User: The target is a PIN domain nuclease from Cytophagales.

Target sequence: MTYLLDTHTLIWALTDFEKLPINVQQILENKSNAIVVSALSFWEMSIKRSIQKLDLNGADPEDFVLAALKSDFNILPLSYELCSSFHKLSATHHKDPFDRMLIWQALRQKCSLITIDKNIRKYTSEGLQVVW

Starting antibody Fv, numbered sequentially along its heavy (HC) and light (LC) chains: VH: EVQLVESGGGLVQPGGSLRLSCAASGFVLKFRSMNWVRQAPGKGLEWVGQINKQLVFITTHYAESVKGRFTISRDDSKNSLYLQMNSLKTEDTAVYYCARLSTKQKSFEYWGQGTTVTVSS VL: DIVMTQTPLSLSVTPGQPASISCKSSQSLLESLGKTYLNWVLQKPGQSPQRLIYELSKRSSGVPDRFSGSGSGTDFTLKISRVEAEDVGVYYCMQAVKGITFGQGTKLEIK

Folding the sequences together gives this model.
Amino acid sequence: MTYLLDTHTLIWALTDFEKLPINVQQILENKSNAIVVSALSFWEMSIKRSIQKLDLNGADPEDFVLAALKSDFNILPLSYELCSSFHKLSATHHKDPFDRMLIWQALRQKCSLITIDKNIRKYTSEGLQVVW
Amino acid sequence: EVQLVESGGGLVQPGGSLRLSCAASGFVLKFRSMNWVRQAPGKGLEWVGQINKQLVFITTHYAESVKGRFTISRDDSKNSLYLQMNSLKTEDTAVYYCARLSTKQKSFEYWGQGTTVTVSS
Amino acid sequence: DIVMTQTPLSLSVTPGQPASISCKSSQSLLESLGKTYLNWVLQKPGQSPQRLIYELSKRSSGVPDRFSGSGSGTDFTLKISRVEAEDVGVYYCMQAVKGITFGQGTKLEIK
Repeated sequence: MTYLLDTHTLIWALTDFEKLPINVQQILENKSNAIVVSALSFWEMSIKRSIQKLDLNGADPEDFVLAALKSDFNILPLSYELCSSFHKLSATHHKDPFDRMLIWQALRQKCSLITIDKNIRKYTSEGLQVVW
Repeated sequence: EVQLVESGGGLVQPGGSLRLSCAASGFVLKFRSMNWVRQAPGKGLEWVGQINKQLVFITTHYAESVKGRFTISRDDSKNSLYLQMNSLKTEDTAVYYCARLSTKQKSFEYWGQGTTVTVSS
Repeated sequence: DIVMTQTPLSLSVTPGQPASISCKSSQSLLESLGKTYLNWVLQKPGQSPQRLIYELSKRSSGVPDRFSGSGSGTDFTLKISRVEAEDVGVYYCMQAVKGITFGQGTKLEIK
């Protein structure tokens, strides 16, 4: 199974693993699962750092890139095909552009999205697989 | 099944060095708080040090009695924890346990079987 | 460092009798959400330590209900309602709230 982490799940996985639900911990520790992270998550971290809405306790978003790679997570780029096709996500259950792009990436790349966010769960009507 | 298996204990002279290993199975070691605890003959349990993931960086902490002489490290590819012990003293004679701490429960969930270090002339 | 002090350091009990071990911490182990992070660890003869009680009163898996933990703030008690032969060993209280420290241990023996 291939699992895409949202930004909050990624941060907890790399900083405070036991805050994750037990089933999520088991998914991340199962070697047969492919764990993926979007380049979008690092962009979100960088933006929120620059406007002082995210405290990474002295770490930079680049440090999270290195830690993700060392954790055997695969980092997915945002291809131009993915970005230009985003308009086909017609559902608008909420307005967060990072969430909506992450949802679109999960749909197009057939990943299960690991997220606590209840607004994202509304996209299961679009075929999104959500885990928490 | 979670298991912790220590190895590398032995007899060493004062001033010598020794490296202990702890092989972990049933979980991914780098996501967890890993600790060394020792027990001198006929004595109680004494915490030696820990390796945590605080943020993306590895942090280590040591008991004052071993600070500067002992170094905790890990090898993520082998899912193994290490204790490098330098400038050994007779007071370091003990059984050394590796143990996994739950940061949520603030308790040691799992303990290894221990490995014996003897420091004597 | 939080100092953990146990009494008694040695206890000899007739099988079937209750036993009680006291532990005092130099600082409160009560956290803001009402949880108290006091632990008890048992080391049976010739064995590795094992978790007995965590979060003040929660028994680890496989621990019989004759074991109970209680207390408040800085004063804690481990009780065994009816001591059995397999209960022999050394009992440690410990905390991991600020640093990690153990009590001196209480050796439980059968008379």

Structures and binding effects here are model predictions, so experiments could show something different.

What does HC F31Q do?

Expert: It is predicted to weaken binding greatly. In CDR-H1, HC F31 rests against target F17, S71 and F73, whereas the glutamine mutant cannot be placed reliably. A polar amide probably suits this aromatic patch poorly. The starting design remains the incumbent.

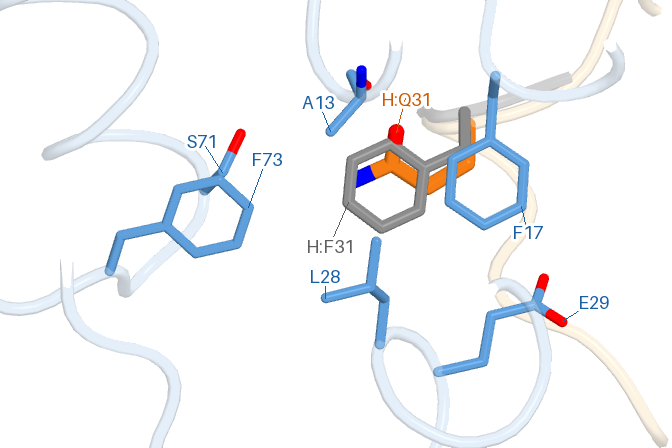
HC F31Q near target F17, S71 and F73, with the old side chain gray, the new one orange and target residues blue. Here and below, any dashes link polar atoms that lie close in one sampled model; some don't hold up in repeat predictions, and the text doesn't count them.

User: What about HC Q54N?

Expert: This edit is predicted to strengthen binding greatly, and the mutant becomes the incumbent. In CDR-H2, HC Q54 has no consistent partner, but the shorter asparagine meets target T15. HC K53 gains a salt bridge to target D16, and HC L55 a backbone hydrogen bond to target L14, although HC F31 loses target S71 and F73. The smaller amide may let the loop settle closer.

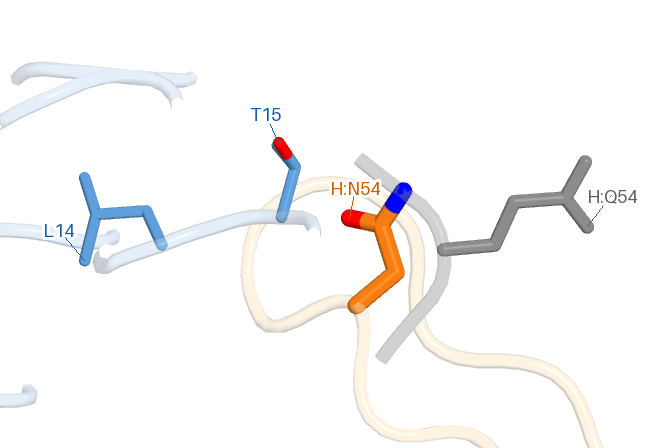
HC Q54N beside target L14 and T15.

User: How does HC R32I/V56H fare?

Expert: Predicted binding weakens sharply, so neither edit is kept. In the incumbent, HC R32 of CDR-H1 lies against target F17, hydrogen-bonds to Q25 and forms a salt bridge with E29. HC V56 touches target T15, D63 and F64. The mutant has no trustworthy bound arrangement, and either the lost arginine or the bulkier histidine could be responsible.

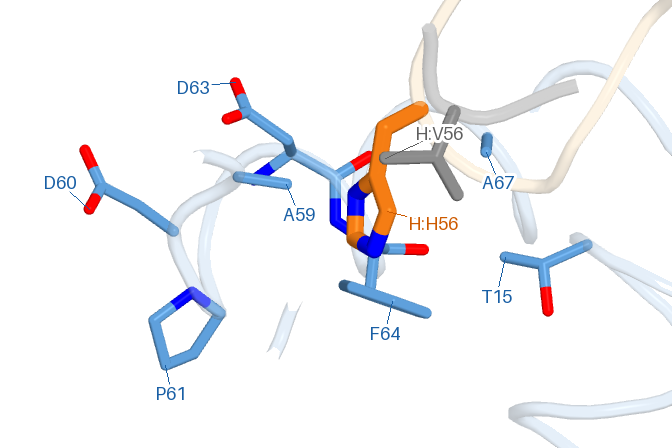
HC V56H, overlaid on the earlier design's pose, near target T15, D63 and F64.

User: And HC K30D?

Expert: It is predicted to weaken binding severely and is dropped. HC K30 in CDR-H1 leans on target S71, while the aspartate mutant's placement is uncertain. Shorter reach or reversed charge could explain the loss.

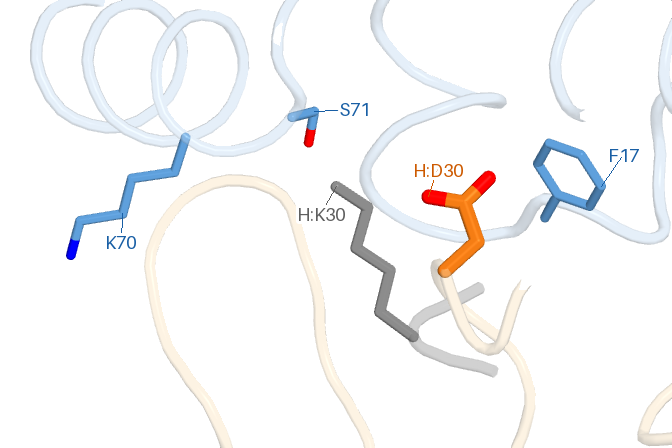
HC K30D, overlaid on the earlier design's pose, near target F17, K70 and S71.

User: What happens with HC R32S?

Expert: Binding is predicted to weaken greatly, so the incumbent stands. Serine keeps none of arginine's contacts with target F17, Q25 and E29 and finds no lasting replacement. It is uncharged and probably too short to span that surface.

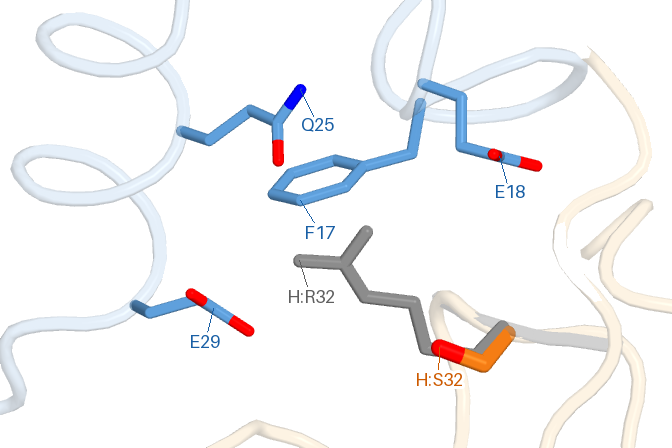
HC R32S with target F17, Q25 and E29.

User: What does HC N54F/K104N do?

Expert: The pair is predicted to weaken binding substantially and is set aside. HC F54 still touches target T15, and in CDR-H3, HC N104 keeps lysine's contact with target E18 while adding hydrogen bonds. However, HC K53 loses its salt bridge to target D16, and HC V56 trades target T15 for A67. The large ring may displace CDR-H2, though neither edit is tested alone.

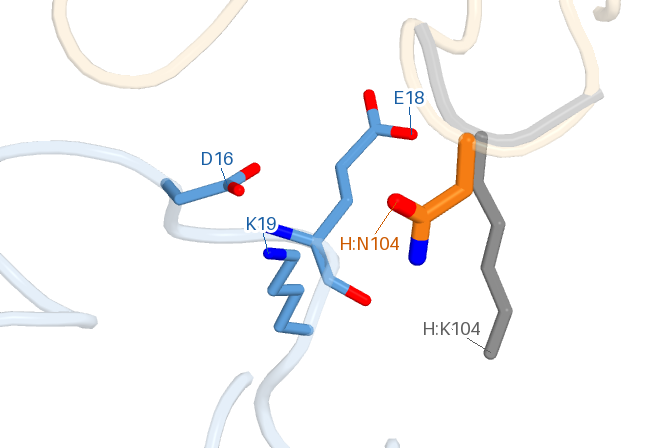
HC K104N beside target D16, E18 and K19.

User: How about HC K53S?

Expert: It is predicted to strengthen binding and joins HC Q54N in the incumbent. The CDR-H2 lysine forms a salt bridge with target D16, whereas serine only grazes target L14. The contacts do not explain the gain, but an exposed salt bridge can cost as much in lost hydration and flexibility as it returns.

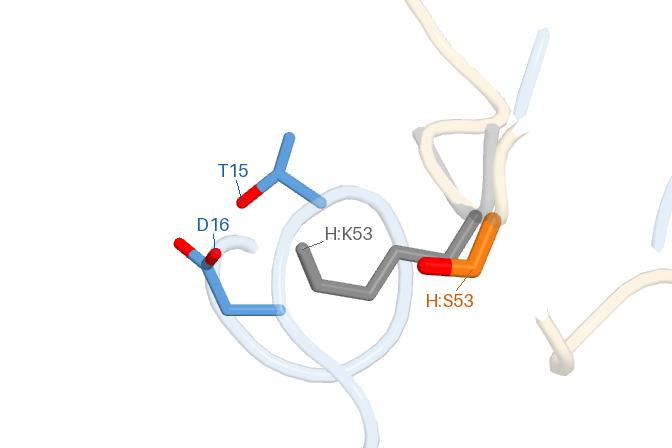
HC K53S near target T15 and D16.

User: And HC K30F/F57Y?

Expert: This mutant is predicted to weaken binding, leaving the incumbent unchanged. HC F30 still meets target S71 but cannot make lysine's hydrogen bond to the target K70 backbone. In CDR-H2, HC Y57 gives up phenylalanine's contacts with target G58 and A59. HC F31 regains target F73, while HC T103 loses a hydrogen bond to target E18. Either edit could carry the cost.

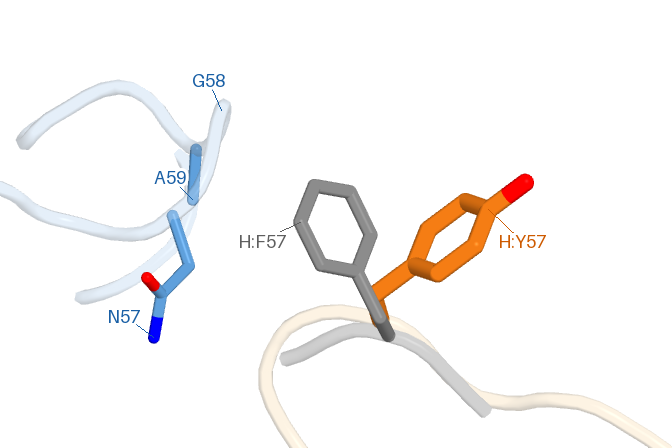
HC F57Y beside target N57, G58 and A59.

User: What comes of HC R32W/N54L?

Expert: Much weaker binding is predicted, and both edits are discarded. HC W32 lies against target F17 and E18 and hydrogen-bonds to E29, but lacks arginine's salt bridge and its bond to target Q25. HC L54 touches target T15 as asparagine does, and HC V56 gains target A59. Losing arginine is a plausible cause, given HC R32S, although leucine may contribute.

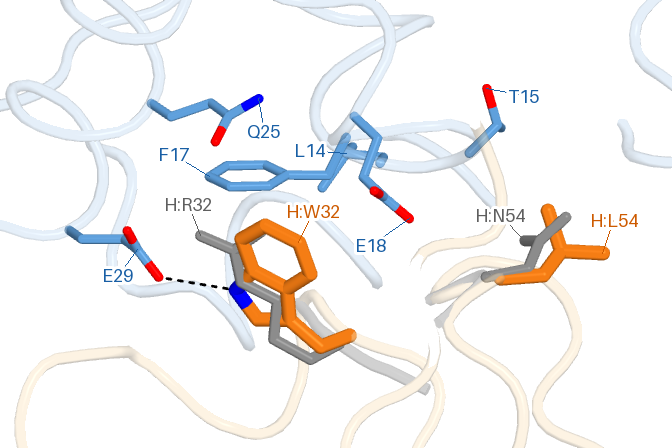
HC R32W/N54L with target T15, F17, Q25 and E29.

User: What about HC V56L/F57S?

Expert: Predicted binding is essentially unchanged, so the incumbent stays. HC V56 touches target T15 and F64, and the longer leucine also reaches L14, A59, D63 and A67. HC S57 loses the ring's contacts with target G58 and A59. Elsewhere, HC K30 gains a hydrogen bond to target S71 and HC F31 leaves target E29. Gains and losses may cancel.

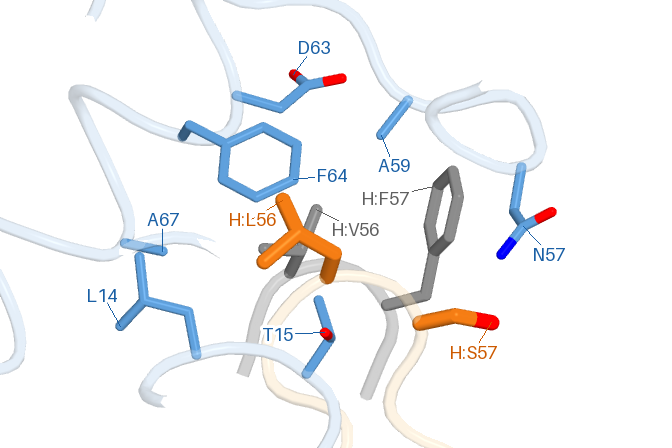
HC V56L/F57S among target L14, T15, A59, D63, F64 and A67.

User: How does HC F31I fare?

Expert: It is predicted to weaken binding greatly and is not kept. The incumbent's HC F31 sits against target F17 and E29, but the isoleucine mutant has no dependable placement. Together with HC F31Q, this suggests that the site needs a flat aromatic ring and that hydrophobicity alone is insufficient.

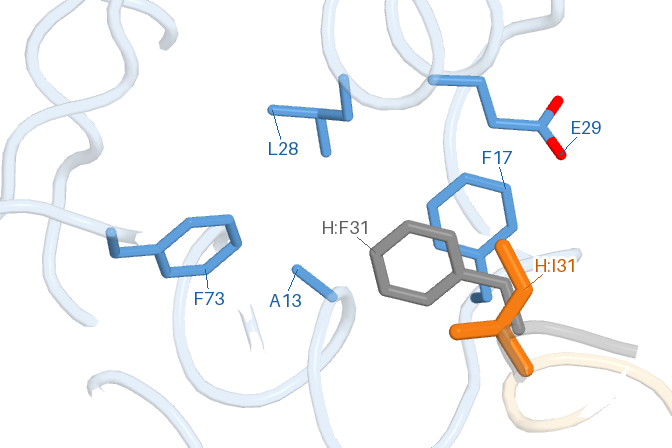
HC F31I near target F17, E29 and F73.

User: And HC R32M?

Expert: Modelled binding weakens sharply, so arginine stays. Methionine touches only target E18 in place of F17, Q25 and E29, and HC K30 loses its bond to the target K70 backbone. A long side chain apparently cannot stand in without arginine's charged, hydrogen-bonding tip.

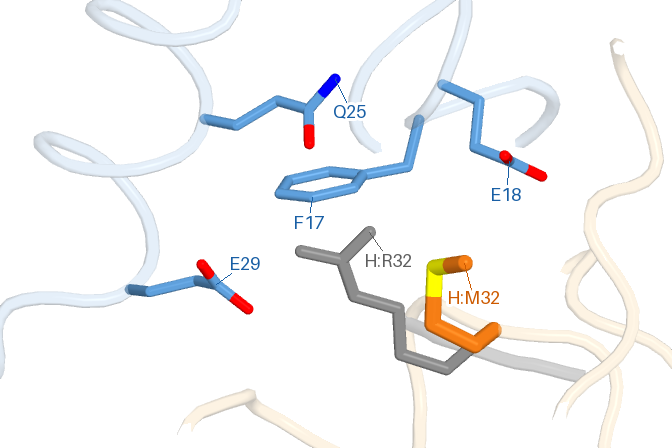
HC R32M with target F17, E18, Q25 and E29.

User: What does HC T103R do?

Expert: The edit is predicted to weaken binding and is dropped. In CDR-H3, HC T103 hydrogen-bonds to target E18 through both backbone and side chain. Arginine keeps the backbone bond and adds a salt bridge to target D16 and a bond to the target T15 backbone. These may not repay the cost of losing the hydroxyl and confining a flexible side chain.

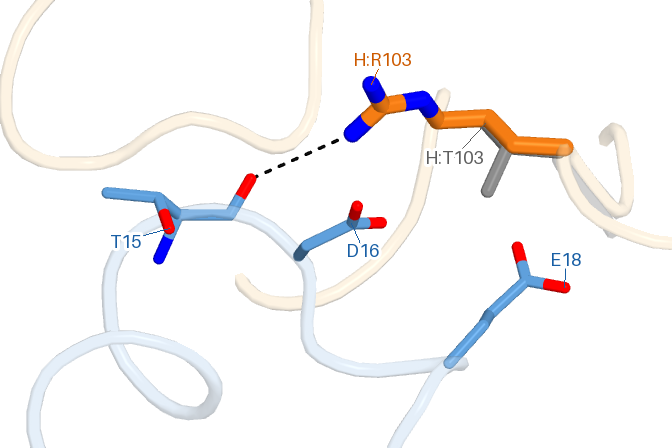
HC T103R beside target T15, D16 and E18.

User: How about HC K30R/F57Q?

Expert: This pair is predicted to strengthen binding and enters the incumbent. HC R30 stays against target S71 and hydrogen-bonds to its backbone instead of that of K70. HC Q57 merely brushes target N57, giving up G58 and A59, while HC F31 regains target F73. Arginine may seat CDR-H1 better, but the credit cannot be assigned to either edit alone.

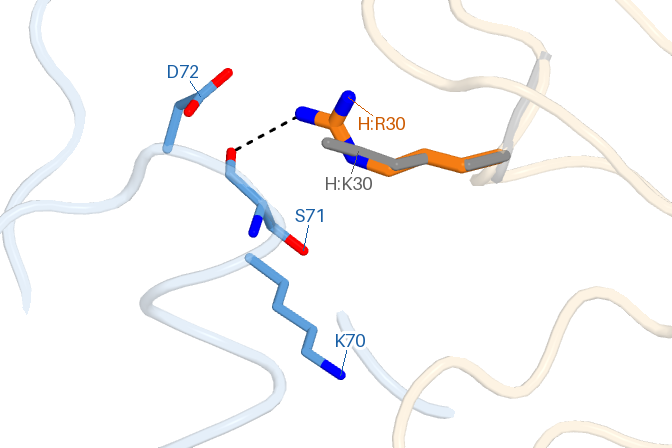
HC K30R near target K70, S71 and D72.

User: Which design ranks best overall?

Expert: HC K30R/K53S/Q54N/F57Q, with LC unchanged, is predicted to bind far more strongly than the start.

Its sequence: VH: EVQLVESGGGLVQPGGSLRLSCAASGFVLRFRSMNWVRQAPGKGLEWVGQINSNLVQITTHYAESVKGRFTISRDDSKNSLYLQMNSLKTEDTAVYYCARLSTKQKSFEYWGQGTTVTVSS VL: DIVMTQTPLSLSVTPGQPASISCKSSQSLLESLGKTYLNWVLQKPGQSPQRLIYELSKRSSGVPDRFSGSGSGTDFTLKISRVEAEDVGVYYCMQAVKGITFGQGTKLEIK

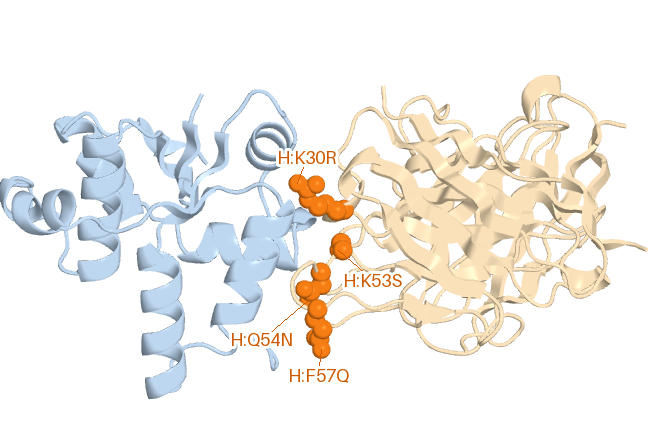
The whole final complex, with the target pale blue, the binder pale orange and the side chains of HC K30R/K53S/Q54N/F57Q as orange spheres.

User: What does this target want from a binder?

Expert: The predictions favor an interface carried by the HC loops. In CDR-H1, they favor aromatic HC F31 against target F17 and F73, HC R32 reaching target Q25 and E29, and a long, positive hydrogen-bond donor at HC 30 near target S71. In CDR-H2, they prefer compact, polar HC S53 and N54, with aliphatic HC L55 and V56 covering target L14, T15 and F64. HC 57 need not be aromatic. In CDR-H3, small HC S102 and T103 supply hydrogen bonds to target E18.

The predictions argue against replacing HC F31 or R32, placing aspartate at HC 30 or arginine at HC 103, and, less certainly, putting bulky hydrophobic residues at HC 54. An extra salt bridge to target D16 does not by itself promise stronger predicted binding.